Client: Which surface does this nanobody cover on its target, a cyanobacterial acyl carrier protein?

Target: MSEQAKINETVQDIVLDCIQEVTTQGWGRIQIEQGAAANILAGGGYIDSLGLTSLLIAIEQDIEAELGFTMNLTSTITEITPSSTNPLATVGSLTDYIVDCIHNATVCGGV

Starting nanobody: EVQLVESGGGVVQPGGSLRLSCVASRIDIRYKRMAWYRQTPGNQRDWLATISYSGRKDYADSVKGRFTVSRDNAKNTVYLQMNSLRPEDTALYYCRDKRGRYWGQGTLVTVSS

Consultant: A largely helical, acidic face, including the target's D13, D17, E21, D62 and E66, with L16 and I32 offering nonpolar contact. Numbering runs sequentially along each chain, without an antibody scheme. The structures are computed, as is every verdict on whether binding rises, falls or holds.

Client: The first step is K98->H in the binder's CDR3. The lysine forms a salt bridge with the target's E66.

Consultant: The modelled interface deteriorates, and no reliable pose emerges. Mostly neutral histidine probably cannot replace that charge pair.

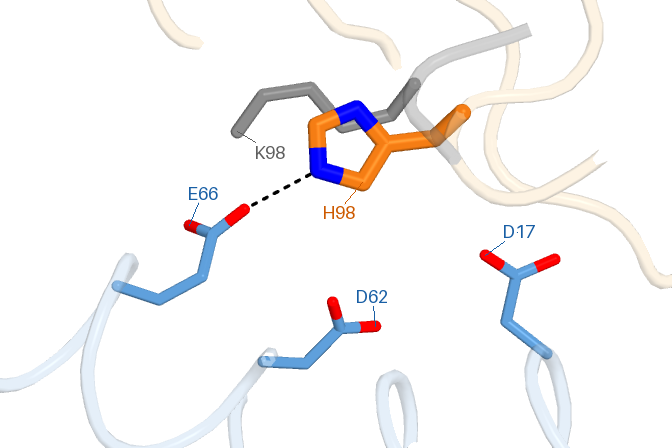
K98->H near target D17, D62 and E66, with the old side chain gray, the new one orange and target residues blue. Only one of the repeated predictions is pictured each time, with dashes for its possible hydrogen bonds; the text goes by what most predictions agree on, which may be fewer bonds.

Client: What about R56->K in CDR2? The arginine rests against and hydrogen-bonds to target T10, and pairs with target D13.

Consultant: The modelled interface improves greatly, making this the working design. Lysine keeps the T10 hydrogen bond but loses the salt bridge, and binder S52 loses its hydrogen bond to D13. Meanwhile, binder Y31 gains a backbone-to-backbone hydrogen bond with target D17, and binder K32 and R33 settle against target D17 and D62 respectively. The slimmer side chain may let the loops seat better.

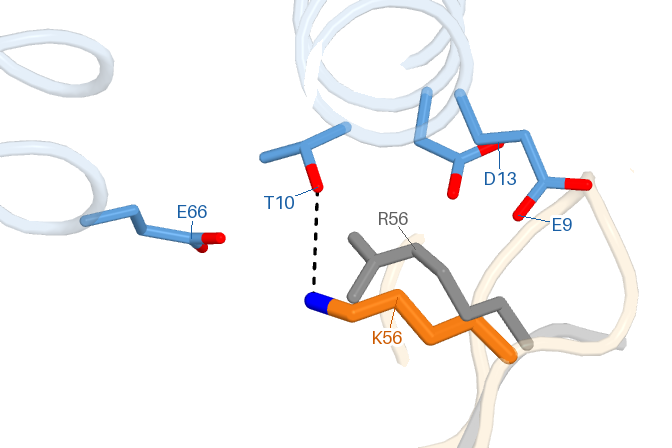
R56->K with target E9, T10, D13 and E66.

Client: And K98->H on this background, where K98 still pairs with target E66?

Consultant: It is predicted to impair binding severely, leaving the placement uncertain. Here too, the lost charge may matter.

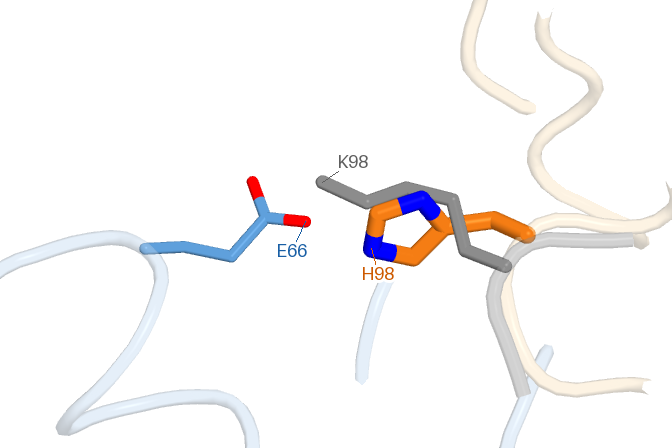
K98->H with target E66.

Client: Next is Y53->L in CDR2, whose ring lies against target D13 and L16.

Consultant: The modelled interface deteriorates sharply, with no dependable pose. Leucine is hydrophobic, but perhaps cannot cover the helix as a flat ring does.

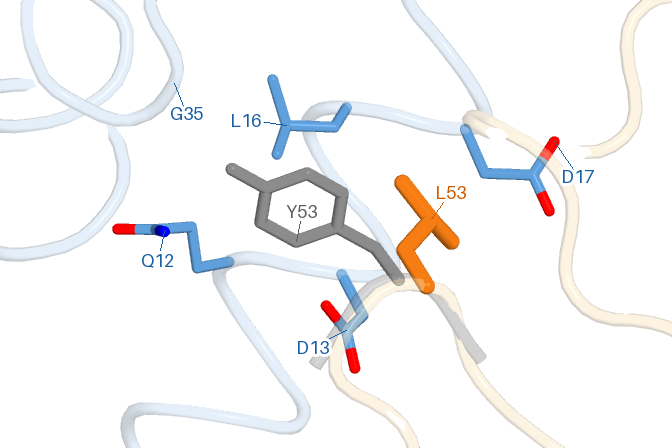
Y53->L with target Q12, D13, L16 and D17.

Client: Suppose Y53->T comes with I27->Q and D28->T in CDR1. Besides those ring contacts, binder I27 grazes target Q20 and D28 has a backbone hydrogen bond to it.

Consultant: Together they are predicted to impair binding heavily, and the pose is unresolved. Losing the ring is a plausible cause, but the substitutions cannot be separated.

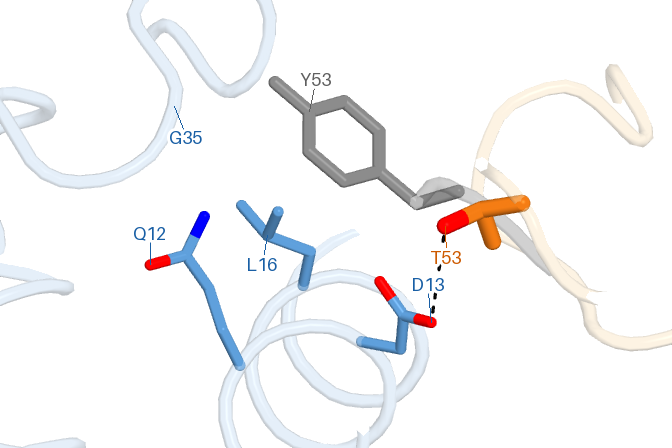
Y53->T with target Q12, D13, L16 and G35.

Client: How does Y31->S fare? This CDR1 tyrosine contacts target I32 and E33, and bonds to D17 backbone to backbone.

Consultant: The modelled interface deteriorates badly, yielding no trustworthy pose. Serine could make the same backbone bond, so the missing ring is the likelier problem.

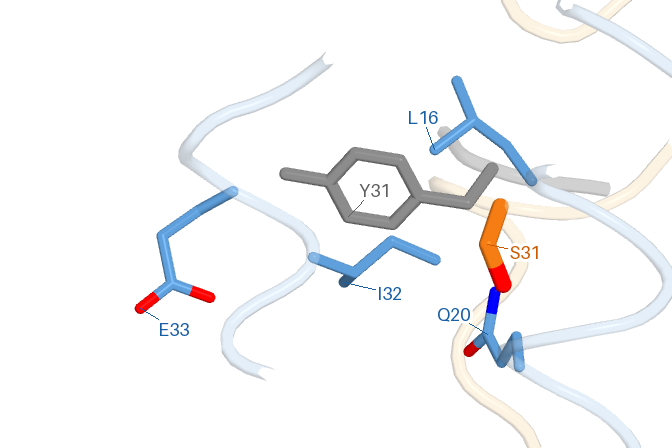
Y31->S overlaid on the earlier pose, with target L16, Q20, I32 and E33.

Client: And R99->M in CDR3? The arginine lies along target D17, C18, E21 and A58, with salt bridges to E21 and D62.

Consultant: That is predicted to impair binding greatly, and no convincing placement remains. Methionine offers length without charge, which probably suits these acidic neighbours poorly.

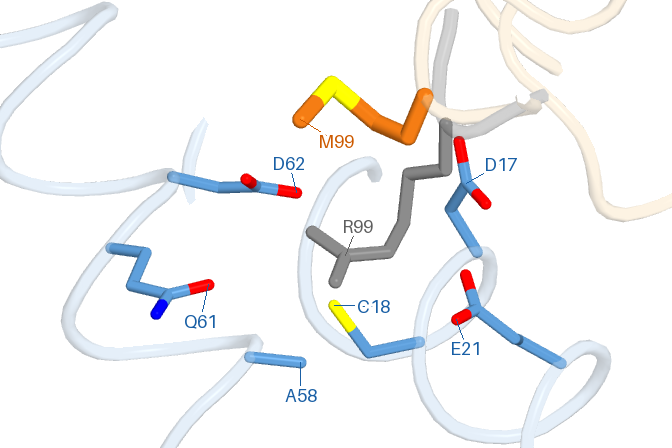
R99->M overlaid on the earlier pose, with target D17, C18, E21, A58 and D62.

Client: Now I29->V, S52->T and K98->H together. Binder I29 has no stable target contact, S52 touches target D13, and K98 pairs with target E66.

Consultant: The modelled interface improves, and all three enter the working design. T52 both touches and hydrogen-bonds to D13, while V29 and H98 make no lasting contact. Binder K32 gains a salt bridge to target E21 as R99 loses its own, and binder Y53 reaches target Q12. However, binder Y31 leaves target E33, and binder D97 sits near the like-charged target D17. Threonine's branched side chain may steady the D13 bond, but no substitution can take sole credit. The lysine at 98 is evidently dispensable in this company.

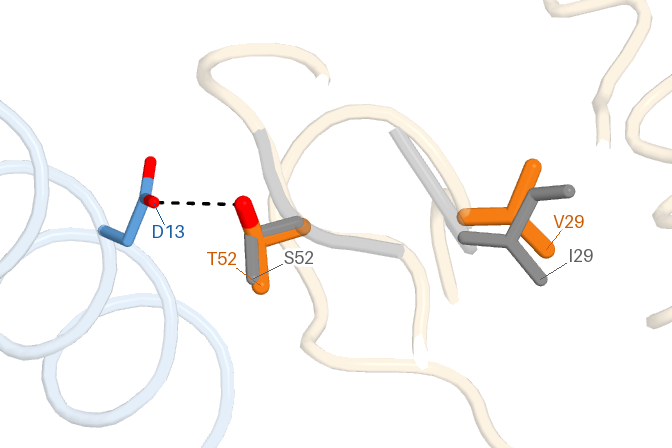
S52->T and I29->V, with target D13.

Client: What of Y31->I, R99->W and G100->S? Y31 now contacts target L16 and I32 and keeps its D17 bond. R99 retains its packing and D62 salt bridge, while G100 brushes target E21.

Consultant: The modelled interface deteriorates substantially, and the binder docks differently. I31 makes a backbone hydrogen bond to target Q25, and S100 has no persistent partner. W99 hydrogen-bonds to target E21 and W27 and nestles among them and target V22, Q25, S54, L55 and A58. These contacts apparently fail to replace the original arrangement, though blame cannot be apportioned.

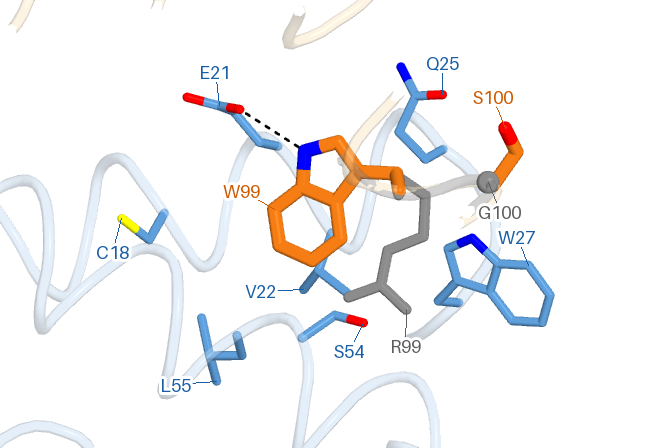
R99->W and G100->S, with the old binder overlaid on the new pose, beside target E21, V22, Q25, W27, S54 and L55.

Client: Consider D28->F, where the aspartate now only skims target Q20.

Consultant: It is predicted to impair binding markedly, with no settled pose. So faint a contact does not explain that; aspartate may help shape CDR1.

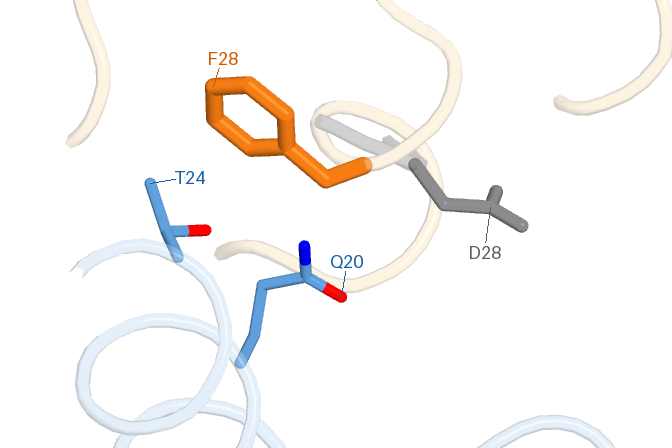
D28->F with target Q20 and T24.

Client: G100->A adds just a methyl group where the glycine brushes target E21. What happens?

Consultant: The modelled interface deteriorates steeply, and placement becomes unreliable. CDR3 may need a backbone conformation that glycine adopts more easily.

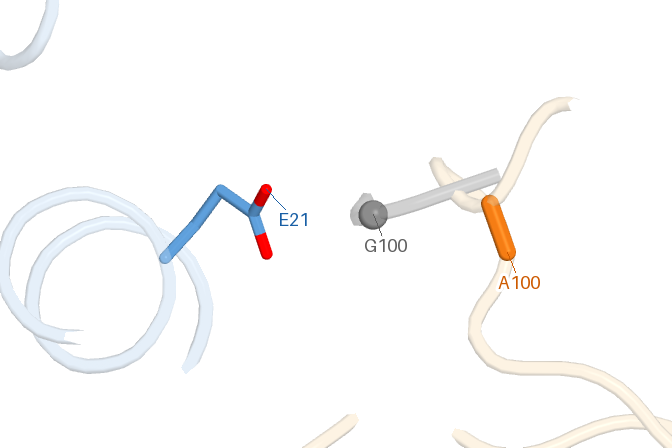
G100->A overlaid on the earlier pose, with target E21.

Client: Take D97->W, R99->K and Y102->S in CDR3. D97 sits near target D17 and E21, R99 pairs with target D62 and lies toward C18 and A58, and Y102 hydrogen-bonds to target Q25.

Consultant: The combination is predicted to impair binding severely, without a credible pose. Lysine preserves the charge at 99, but the accompanying substitutions obscure whether it could serve.

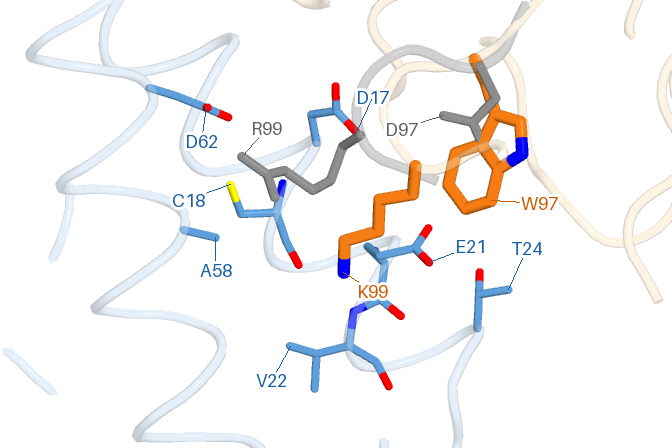
R99->K and D97->W overlaid on the earlier pose, with target D17, C18, E21, A58 and D62.

Client: And D97->H alone, removing the negative charge beside target D17 and E21?

Consultant: The modelled interface deteriorates greatly, and the pose is in doubt. Relieving repulsion would suggest the opposite, so the contacts give no explanation. Aspartate might organize the binder's own loops.

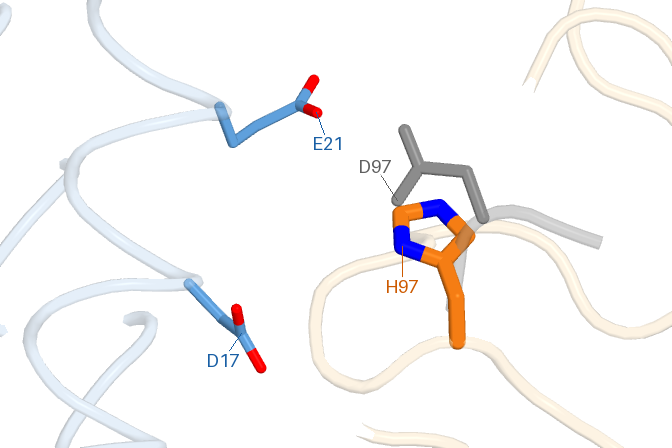
D97->H with target D17 and E21.

Client: What does D28->I do to that light contact with target Q20?

Consultant: It is predicted to impair binding strongly. I28 makes a backbone hydrogen bond to Q20, but binder Y31 loses its D17 bond, and binder R33 and Y53 lose contact with target I14 and Q12 respectively. As with phenylalanine, a hydrophobic residue here may disturb the loop.

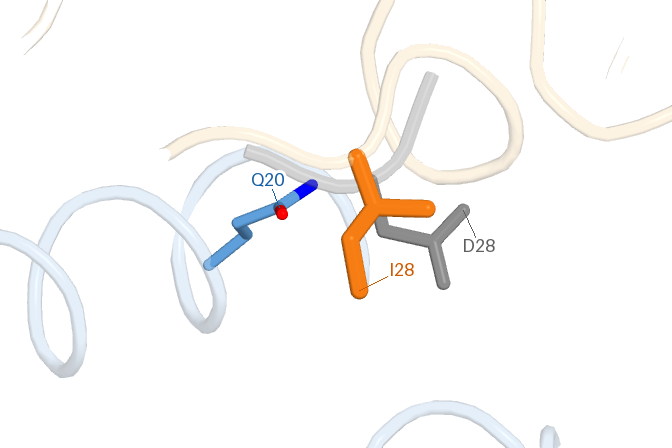
D28->I with target Q20.

Client: Then R26->P, S54->R and Y102->Q? Binder R26 grazes target T24, binder S54 touches target E9 and hydrogen-bonds to D13 through backbone and side chain, and Y102 bonds to target Q25.

Consultant: The modelled interface deteriorates drastically, leaving no firm pose. Arginine could crowd the serine's site, or proline distort CDR1, but neither is isolated.

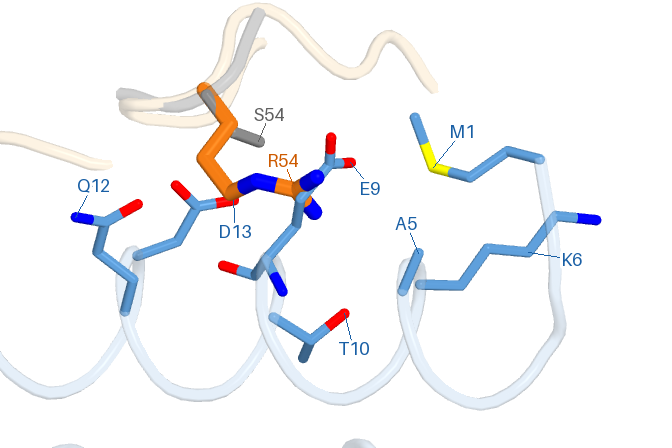
S54->R overlaid on the earlier pose, with target E9, T10, Q12 and D13.

Client: How about Y102->K alone, replacing the tyrosine bonded to target Q25?

Consultant: Despite the acidic target, it is predicted to impair binding greatly, and docking is uncertain. Flexible lysine may be unable to hold a hydrogen-bonding group where the rigid ring does.

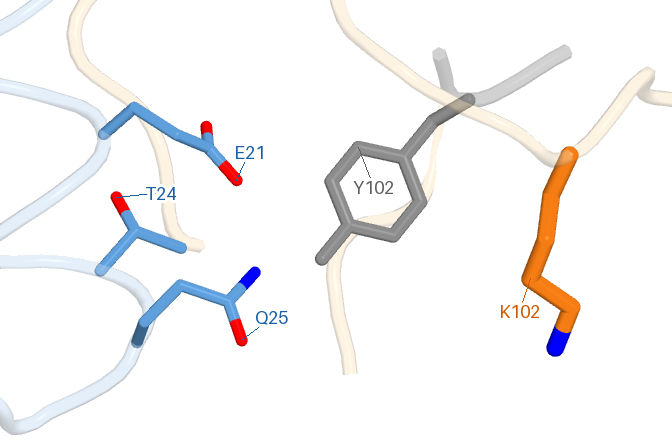
Y102->K overlaid on the earlier pose, with target E21, T24 and Q25.

Client: And Y53->V, with the ring now against target Q12 and L16?

Consultant: The modelled interface deteriorates sharply, with no reliable placement. As with leucine and threonine, a smaller side chain probably leaves this patch poorly covered.

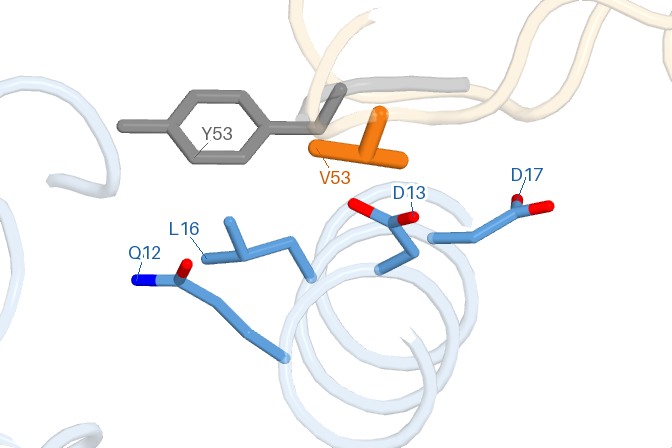
Y53->V overlaid on the earlier pose, with target Q12, D13, L16 and D17.

Client: Which design comes out best, and what does this target want?

Consultant: The best carries I29->V, S52->T, R56->K and K98->H. It is predicted to bind far better than the start, with moderate confidence in its interface.

Final nanobody: EVQLVESGGGVVQPGGSLRLSCVASRIDVRYKRMAWYRQTPGNQRDWLATITYSGKKDYADSVKGRFTVSRDNAKNTVYLQMNSLRPEDTALYYCRDHRGRYWGQGTLVTVSS

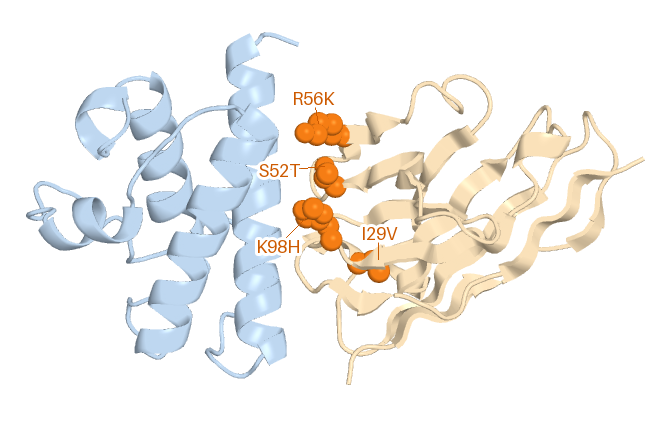
The whole final complex, with the target pale blue, the binder pale orange and substituted side chains as orange spheres.

Consultant: The predictions favor positive side chains facing the acidic surface. Binder K32 pairs with target D17 and E21, R33 with D17, D62 and E66, and R99 with D62, although K32 and R33 are never varied. At 56 they prefer lysine to arginine, and it ends up reaching target T10 and E66. Small hydroxyl side chains at binder 52 and 54 hydrogen-bond to target D13. Tyrosines suit binder 31, against target L16 and I32; 53, against Q12 and L16; and 102, bonded to Q25.

They disfavor removing those rings, neutralizing R99 or adding positive charge indiscriminately, and accept H98 only alongside V29 and T52. They also favor keeping binder D28, D97 and G100, whose value the target contacts alone do not reveal.